Fitting an antibody to the surface of RsfS

The patch of the bacterial ribosomal silencing factor RsfS that this antibody covers is built from helices, strands and loops. It is rich in aromatic rings and leucines, with acidic side chains scattered among them. The binder is an Fv, made of a heavy variable domain (VH) and a light one (VL).

Target sequence: MKKKISLKAAISKKAMNISLLDLRGFSNFTDYFLIMSGSSDRHTQAIAQEILTKMKEHGYSPIGIEGFNQGHWILLDYGDLVIHIFFEPIRAYYDLEGLWIEVPRIDWQKLYSLKGED

Starting design: VH: QVQLQESGPGLVKPSETLSLTCTVSGFLMILYFWHWVRQAPGKGLEWLGVITADGGTKYNTPFTSRLTISVDTSKNQFSLKLSSVTAADTAVYYCARQLQLVIDHWGQGTLVTVSS VL: EIVLTQSPDFQSVTPKEKVTITCRASQSIMDWLHWYQQKPDQSPKLLIKHATTLVSGIPSRFSGSGSGTDFTLTINSLEAEDAATYYCQQSLSFPFTFGQGTKLEIK

The predicted pose of the binder on its target:
């Protein structure tokens, strides 16, 4: 539920380079990282705001929000789902794919296309 | 409360391996990046490397042949091994936590002296 | 790698005076520059994050400014407890790098 709402919101704001990481074998406290990029600090903020709005409409509020005002690396902590929204150059400088290489990826496009909302 | 504590031998002989462990209390190691930084006596801070909870690493260039950082999430620990040490490796060694773009917590530091 | 150059290396200052420490980056690092205070025999303590954001619990006499390549840490009315070494640090890219440090002493 949270993953589909967040994905739909992110895609509606043209979030880039979306990855969904399955942490269920690596963490006791969170099940998923949803990682995405924006092309500017304002774009990352717009993506984050849309996710916040759509999640609230479905009764979900974040436990924590970090980095919103800078827009460089925004973290939305929903407990079992943590959403990372990067200004794209930061993602490249940090080589995040190389740093979290052992975490399995979920085919989020299949999850998004398995539409149960109609 | 987040706390980081370094542990390991304070004296290491030249050519041997320096080995340290950082124990982290309060946990979701997966949300953070875990760093080693050192400071030679009277000198500035020198970044050594970083590890993620799934074992991904980045090392500072001068240390790529001698440095290994590892993690054991079941014990809430990450570790440093520096091989073939010399007197130049005498320093206070710090472990540190990075949240997003900022190192926000440091261990108390442990002095390691390389001497025969 | 990104080199950070601090100025001055050392400054002896009188209490209540304004102190300015600069940090210059070898390339633009936007506002991804952070300031740490290190007292003798202690670990570094974060003062300012993202060039200008004062960390909770740090006295308001500390402030940071700048972006791009030129950054400044200011102590507006120096207190005796502010005698320490100050470091800038960039988090734009690995390897993380620190300035060489600025040592402040009280006259």
């Amino acid at each position: 539920m949270k993953k589909k709402i967040s994905l739909k919101a992110a895609i509606s704001k043209k979030a880039m380079n979306i990855s969904l990481l399955d942490l269920r074998g690596f963490s006791n406290f969170t099940d998923y990282f949803l990682i995405m990029s924006g092309s500017s600090d304002r774009h990352t903020q717009a993506i984050a705001q849309e996710i916040l709005t759509k999640m609230k409409e479905h009764g979900y509020s974040p436990i924590g929000i970090e980095g919103f005002n800078q827009g460089h690396w925004i973290l939305l902590d929903y407990g079992d789902l943590v959403i990372h929204i990067f200004f794209e150059p930061i993602r490249a400088y940090y080589d995040l794919e190389g740093l979290w290489i052992e975490v399995p990826r979920i085919d989020w496009q299949k999850l998004y296309s398995l539409k149960g909302e109609d | 409360q987040v706390q980081l504590q370094e542990s390991g031998p304070g004296l290491v002989k030249p050519s041997e391996t320096l080995s340290l462990t950082c124990t982290v209390s309060g946990f979701l190691m997966i949300l953070y990046f875990w760093h080693w930084v050192r400071q030679a006596p009277g000198k500035g801070l020198e970044w050594l490397g970083v590890i993620t909870a799934d074992g991904g690493t980045k090392y500072n260039t001068p240390f790529t042949s001698r440095l290994t950082i590892s993690v054991d999430t079941s014990k809430n620990q990450f570790s440093l091994k520096l091989s073939s040490v010399t007197a130049a490796d005498t320093a206070v060694y710090y472990c540190a936590r990075q949240l997003q773009l900022v190192i926000d917590h440091w261990g108390q530091g442990t002095l390691v002296t390389v001497s025969s | 790698e990104i080199v950070l150059t601090q100025s001055p290396d050392f400054q002896s200052v009188t209490p209540k005076e304004k102190v300015t420490i600069t940090c210059r980056a070898s390339q633009s690092i936007m506002d991804w520059l952070h300031w740490y205070q290190q007292k003798p025999d202690q670990s570094p303590k974060l003062l300012i994050k993202h060039a200008t954001t004062l960390v909770s619990g740090i006295p308001s006499r500390f402030s940071g400014s700048g972006s791009g390549t030129d950054f400044t840490l200011t102590i507006n009315s120096l207190e005796a407890e502010d005698a320490a070494t100050y470091y800038c640090q960039q988090s734009l890219s690995f390897p993380f790098t620190f300035g060489q440090g600025t040592k402040l002493e009280i006259k």

The structures and binding outcomes described here may be plausible, but all are computed rather than measured. Residues are numbered sequentially along each chain, not by an antibody scheme, and binder residues are marked VH or VL. Each round alters the incumbent, the best design so far.

1. Would you expect VH Gly56 to Leu with VH Gln98 to Ile to help the binder engage RsfS? No, the pair is predicted to hinder it greatly. In the incumbent, VH Gly56 grazes target Gly98 and Leu99, and VH Gln98 hydrogen-bonds to target Tyr94. The variant has no reliable pose, so crowding by leucine and loss of that bond are only possible explanations.

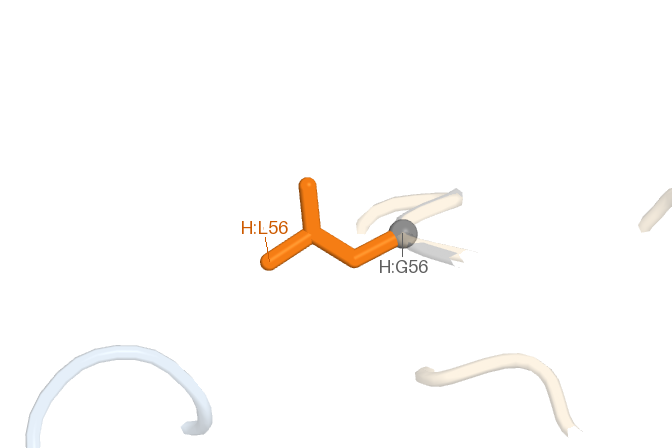
VH Gly56 to Leu, with the old binder laid onto the new pose, the old side chain gray and the new one orange; target residues, blue in other close-ups, are too distant to draw. Dashes in these pictures mark polar contacts in a single prediction; some don't hold up in repeat predictions, and the text doesn't count them.

2. Good or bad for binding: VH Phe33 to Ile, VH Thr57 to Asn and VL Phe96 to Arg? Very bad, by prediction. VH Phe33 normally nestles against target Trp73, Tyr94, Leu96, Leu99 and Trp100, VL Phe96 meets the same tyrosine, and VH Thr57 only brushes target Leu99. No trustworthy pose emerges, though removing two rings and adding a charge seems ill suited to such an oily patch.

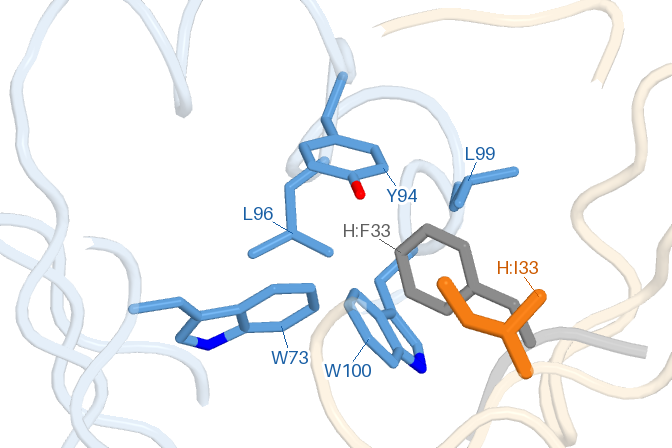
VH Phe33 to Ile, with target Trp73, Tyr94, Leu96, Leu99 and Trp100.

3. Were the binder to carry VH Phe33 to Arg alone, how would it fare? Likely far worse than the incumbent. The variant cannot be placed with confidence, but the ring's aromatic and leucine neighbours would presumably do little to repay the cost of burying a charge.

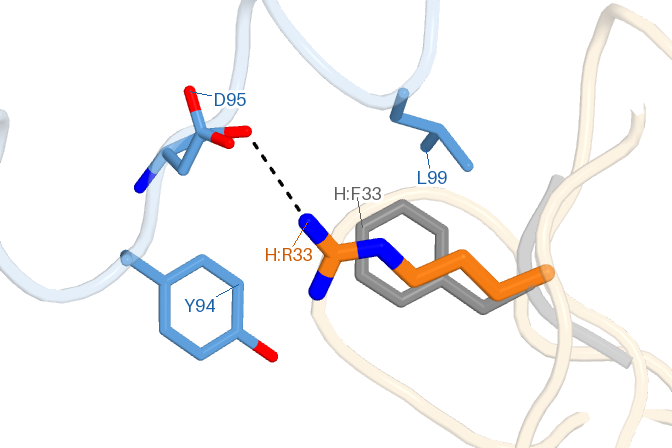
VH Phe33 to Arg, with the old binder laid onto the new pose, beside target Tyr94, Asp95 and Leu99.

4. Would VH Phe33 to Tyr with VL Ser93 to Gly be a step backward? Yes, predicted binding worsens sharply, and the pose is uncertain. Tyrosine may force a hydroxyl into the target's hydrophobic cluster, while glycine removes a side chain that rested on target Tyr93. This round cannot separate the two.

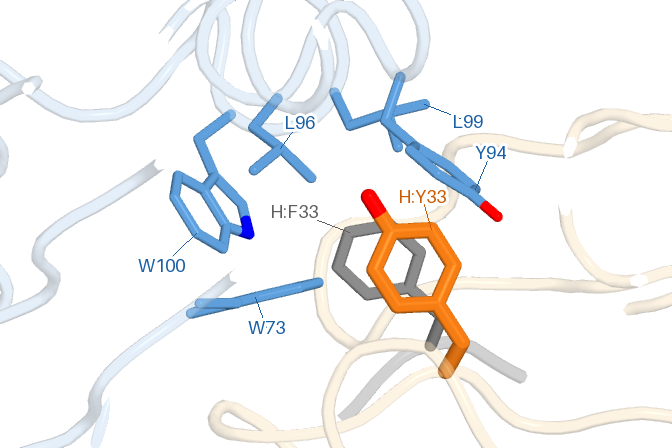
VH Phe33 to Tyr, with target Trp73, Tyr94, Leu96, Leu99 and Trp100.

5. What, in short, do VL Asp31 to Glu, VL Leu92 to Phe and VL Ser93 to Arg do? They greatly enhance predicted binding, and all three enter the incumbent. VL Glu31 keeps the hydrogen bond to target His72 and adds packing against it. VL Phe92 and Arg93 lie against target Tyr93, as their predecessors did. Larger side chains may cover these rings better, but no single change can claim the gain.

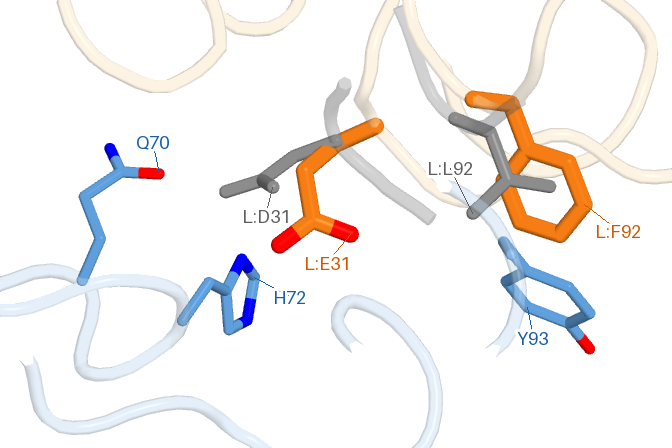
VL Leu92 to Phe and VL Asp31 to Glu, with target Gln70, His72 and Tyr93.

6. On a budget that covers only improvements, does VH Thr52 to Trp with VH Asp54 to Phe qualify? It doesn't; predicted binding goes down. VH Trp52 reaches target Phe33 and Val103 but gives up threonine's hydrogen bond to the backbone of target Leu99. VH Phe54 settles on target Leu23, Phe26, Ser27 and Phe33, without the contacts aspartate made to target Trp100, Glu102 and Val103. VH Phe33 also loses touch with target Tyr94 and Leu96, suggesting that the added bulk disturbs the fit nearby.

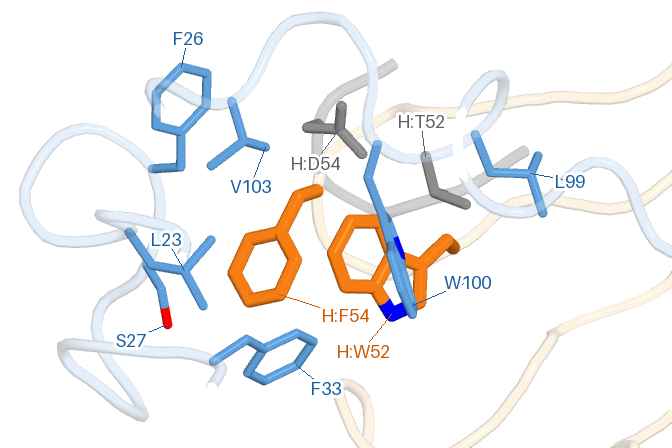
VH Asp54 to Phe and VH Thr52 to Trp, with target Leu23, Phe26, Ser27, Phe33, Leu99, Trp100 and Val103.

7. Would you expect VH Asp54 to Phe to help on its own? Yes, it is predicted to help greatly, and it joins the incumbent. The ring gives up a hydrogen bond to the backbone of target Glu102, keeps contact with target Phe26, Trp100 and Val103, and adds target Leu23 and Phe33. This greasy pocket probably suits a ring better than a carboxylate. The comparison also identifies VH Trp52 as the liability in round 6.

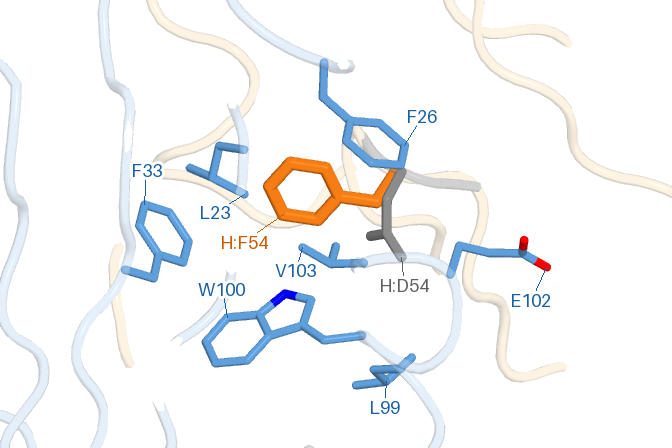
VH Asp54 to Phe, with target Leu23, Phe26, Phe33, Leu99, Trp100, Glu102 and Val103.

8. Is VH Phe54 to Tyr with VL Phe94 to Ser good or bad for binding? The prediction is very bad, with no dependable pose. A hydroxyl may be unwelcome in the pocket around VH Phe54, and serine removes a ring that leaned on target Tyr94. Either or both could be responsible.

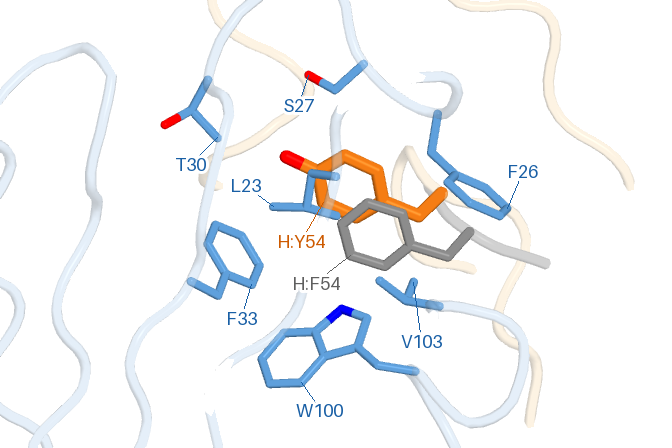
VH Phe54 to Tyr, with target Leu23, Phe26, Ser27, Thr30, Phe33, Trp100 and Val103.

9. How would the binder fare with VH Leu31 to His and VL Phe96 to His? Likely worse than the incumbent. VH Leu31 sits against target Phe33 and Val82, whereas histidine merely skims target Leu75, Asp77 and Val82. VL His96 trades packing on target Tyr94 for a hydrogen bond to it. The new bond apparently cannot offset the lost nonpolar contact.

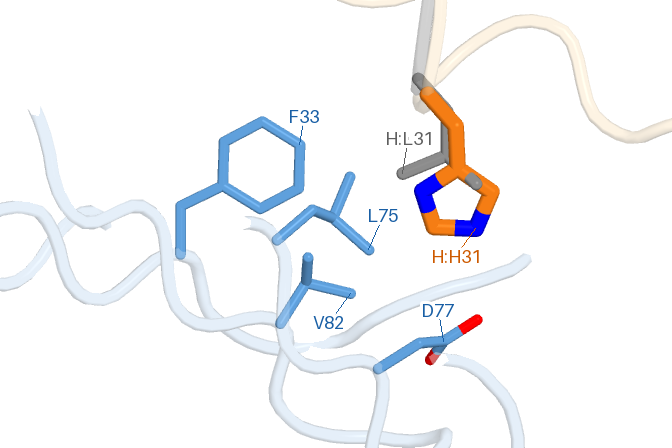
VH Leu31 to His, with target Phe33, Leu75, Asp77 and Val82.

10. Would VL Phe94 to Trp set the binder back? No, the prediction is more like standing still, so the incumbent stays. Tryptophan keeps the contact with target Tyr94, hydrogen-bonds to its backbone and reaches target Leu99. There seems to be room for either ring, though the contacts do not explain why the extras bring no gain.

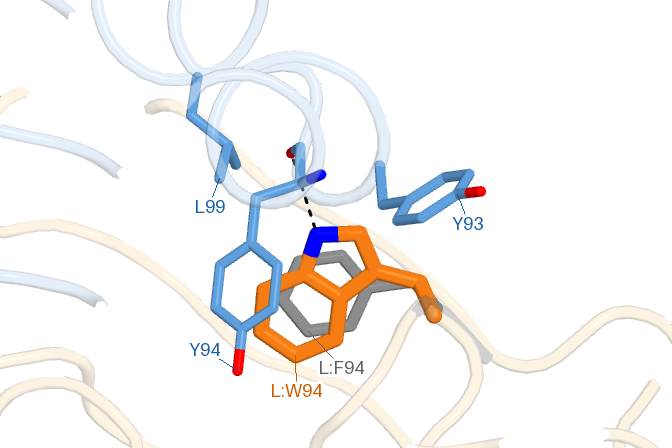
VL Phe94 to Trp, with target Tyr93, Tyr94 and Leu99.

11. What is the consequence of VL Arg93 to Gly? Predicted binding is essentially unaltered, and arginine is retained. Arginine lies along target Tyr93, while glycine scarcely reaches target Tyr93 and Tyr94. That packing looks dispensable, which makes VH Tyr33 the likelier culprit in round 4.

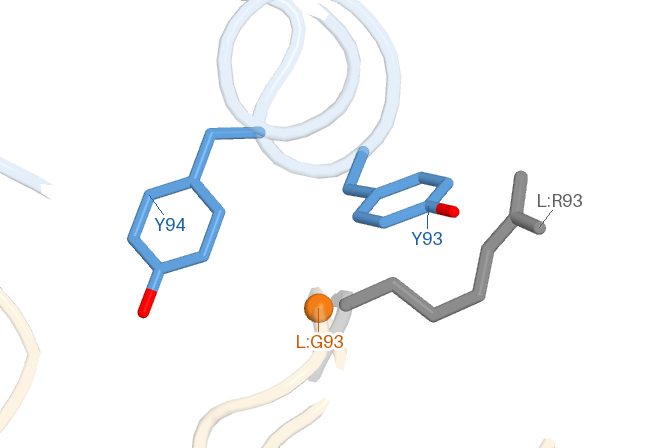
VL Arg93 to Gly, with target Tyr93 and Tyr94.

12. If only improvements are worth paying for, does VL Glu31 to Asp with VL Trp32 to Leu qualify? It does; predicted binding goes up, and both changes carry forward. The restored VL Asp31 touches target His72 and makes a hydrogen bond to it that glutamate no longer made in the incumbent. VL Leu32 still meets that histidine but drops tryptophan's bond to it and its contacts with target Phe87 and Ile90. Elsewhere, VL Met30, VH Leu99 and VH Gln100 gain packing on target His72, Glu66 and Leu75, respectively. Perhaps the smaller pair lets the loops settle more closely.

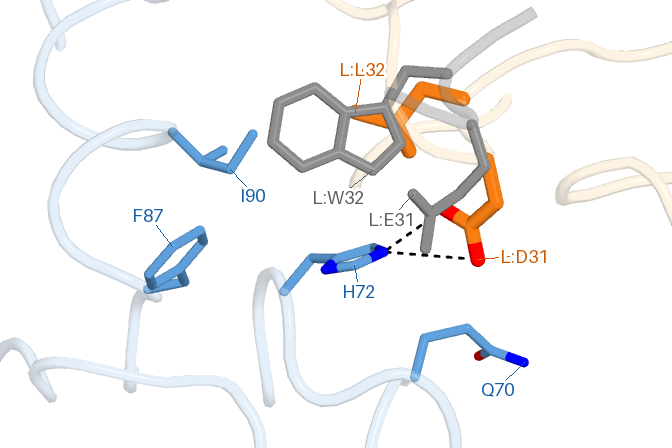
VL Trp32 to Leu and VL Glu31 to Asp, with target Gln70, His72, Phe87 and Ile90.

13. Should VH Ile30 to Leu, VH Phe54 to Ile and VL Met30 to Tyr help engagement? No, they are expected to hinder it. VH Leu30 meets target Phe33 and Trp100 in place of Thr30. VH Ile54 keeps target Phe26 and Trp100 and adds Glu102, but loses Leu23, Phe33 and Val103. VL Tyr30 lacks methionine's contact with target Ile90. An underfilled pocket at VH 54 is one plausible cause among several.

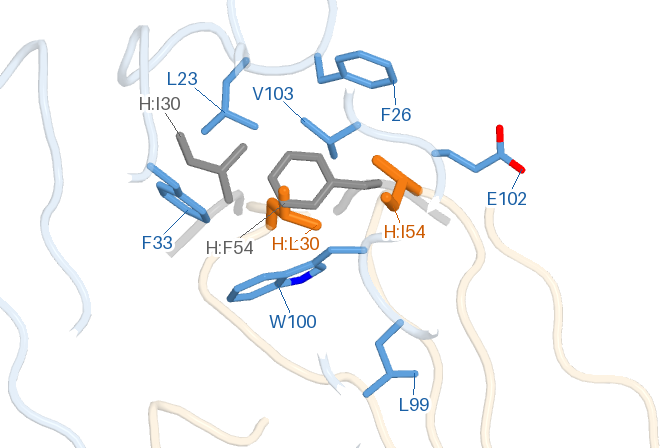
VH Phe54 to Ile and VH Ile30 to Leu, with target Leu23, Phe26, Phe33, Leu99, Trp100, Glu102 and Val103.

14. Good or bad for binding: VH Gln100 to Arg? Neither, by prediction, and glutamine stays. Arginine preserves the packing on target Glu66, Trp73 and Leu75 and the hydrogen bond to the Trp73 backbone, and adds a salt bridge to Glu66. The cost of drawing charges out of water may cancel the benefit, as may the lost contact between VH Leu101 and target Ile90.

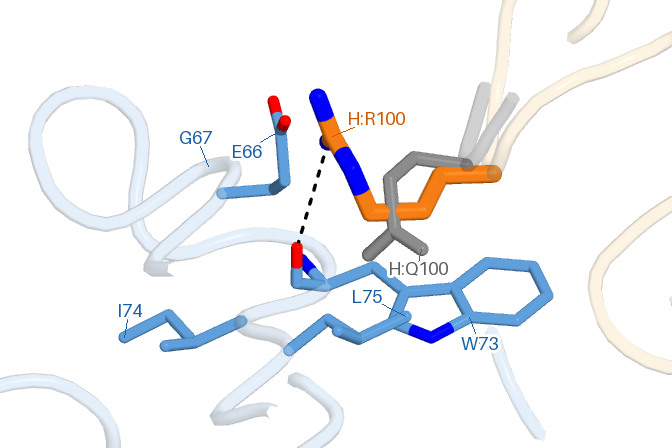
VH Gln100 to Arg, with target Glu66, Gly67, Trp73, Ile74 and Leu75.

15. Were the binder to carry VH Phe33 to Leu, how would it compare? Likely on par with the incumbent, which keeps its place. Leucine holds on to target Tyr94 but lets go of Trp73, Leu96, Leu99 and Trp100, so contacts alone do not explain the tie. Nonpolar character may matter more here than a ring. The isoleucine of round 2 is nonpolar too, but it branches differently and came with other changes.

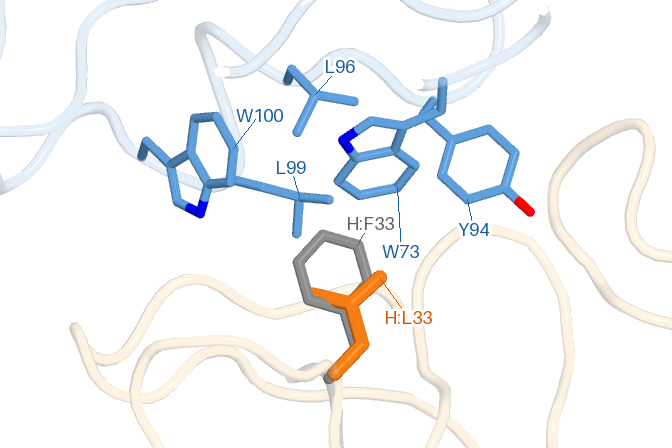
VH Phe33 to Leu, with target Trp73, Tyr94, Leu96, Leu99 and Trp100.

16. Would VH Leu31 to Ile, VH Phe33 to Tyr and VL Asp31 to Asn be a step backward? Yes, a large one in predicted binding. VH Ile31 exchanges target Phe33 for Leu75, and VL Asn31 hydrogen-bonds to target Gln70 as well as His72. VH Tyr33 loses target Tyr94, Leu96 and Trp100, while VH Thr52 loses its bond to the backbone of target Leu99. Suspicion again falls on the tyrosine hydroxyl, although that change is never tested alone.

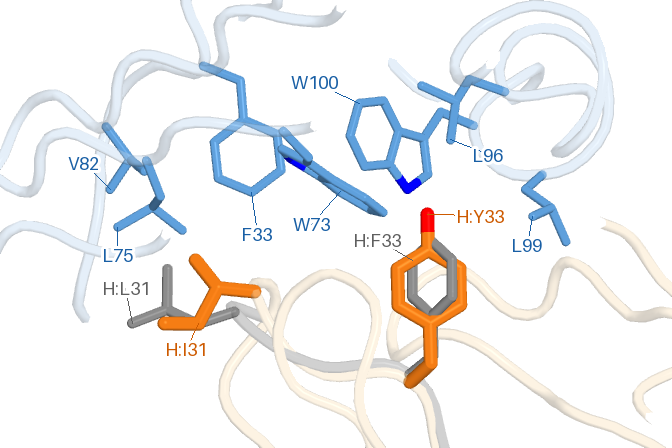
VH Phe33 to Tyr and VH Leu31 to Ile, with target Phe33, Trp73, Leu75, Val82, Leu96, Leu99 and Trp100.

The best design in the series comes from round 12. It differs from the start by VH Asp54 to Phe, VL Trp32 to Leu, VL Leu92 to Phe and VL Ser93 to Arg. It is predicted to bind far better than the start, and its interface is modelled with confidence.

Final design: VH: QVQLQESGPGLVKPSETLSLTCTVSGFLMILYFWHWVRQAPGKGLEWLGVITAFGGTKYNTPFTSRLTISVDTSKNQFSLKLSSVTAADTAVYYCARQLQLVIDHWGQGTLVTVSS VL: EIVLTQSPDFQSVTPKEKVTITCRASQSIMDLLHWYQQKPDQSPKLLIKHATTLVSGIPSRFSGSGSGTDFTLTINSLEAEDAATYYCQQSFRFPFTFGQGTKLEIK

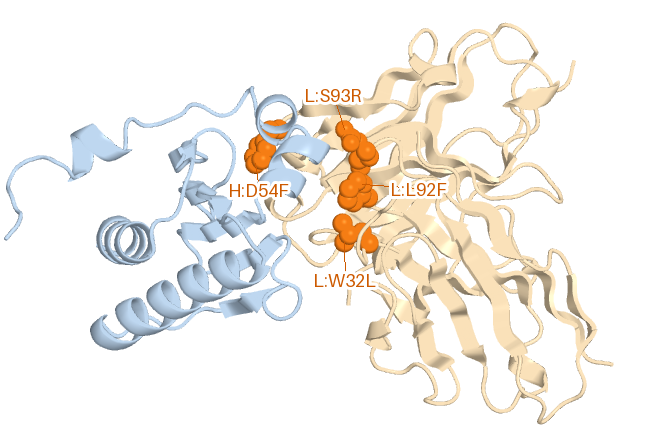
The whole final complex, with the target pale blue, the binder pale orange and the side chains that differ from the start as orange spheres.

The predictions favor a binder that meets this surface with well-fitted nonpolar side chains. The clearest case is phenylalanine at VH 54, against target Leu23, Phe26, Phe33, Trp100 and Val103. Target Tyr94 is another hub, surrounded by phenylalanine or leucine at VH 33, phenylalanine or tryptophan at VL 94, VL Phe96 and VH Leu101, with hydrogen bonds from VH Gln98 and the backbone of VL Ser91. Grouped changes lend weaker support to VH Leu31 on target Phe33 and Val82, VL Phe92 on target Tyr93, and VL Asp31 with VL Leu32 at target His72. VL 93 accepts arginine or glycine, and VH 100 glutamine or arginine.

The predictions argue against arginine at VH 33, against tryptophan in place of the small, hydrogen-bonding VH Thr52 and, less certainly, against tyrosine at VH 33 or 54 and polar replacements at VH 31, VL 94 or VL 96. On this target, an extra hydrogen bond or salt bridge is not in itself a reason to expect tighter binding.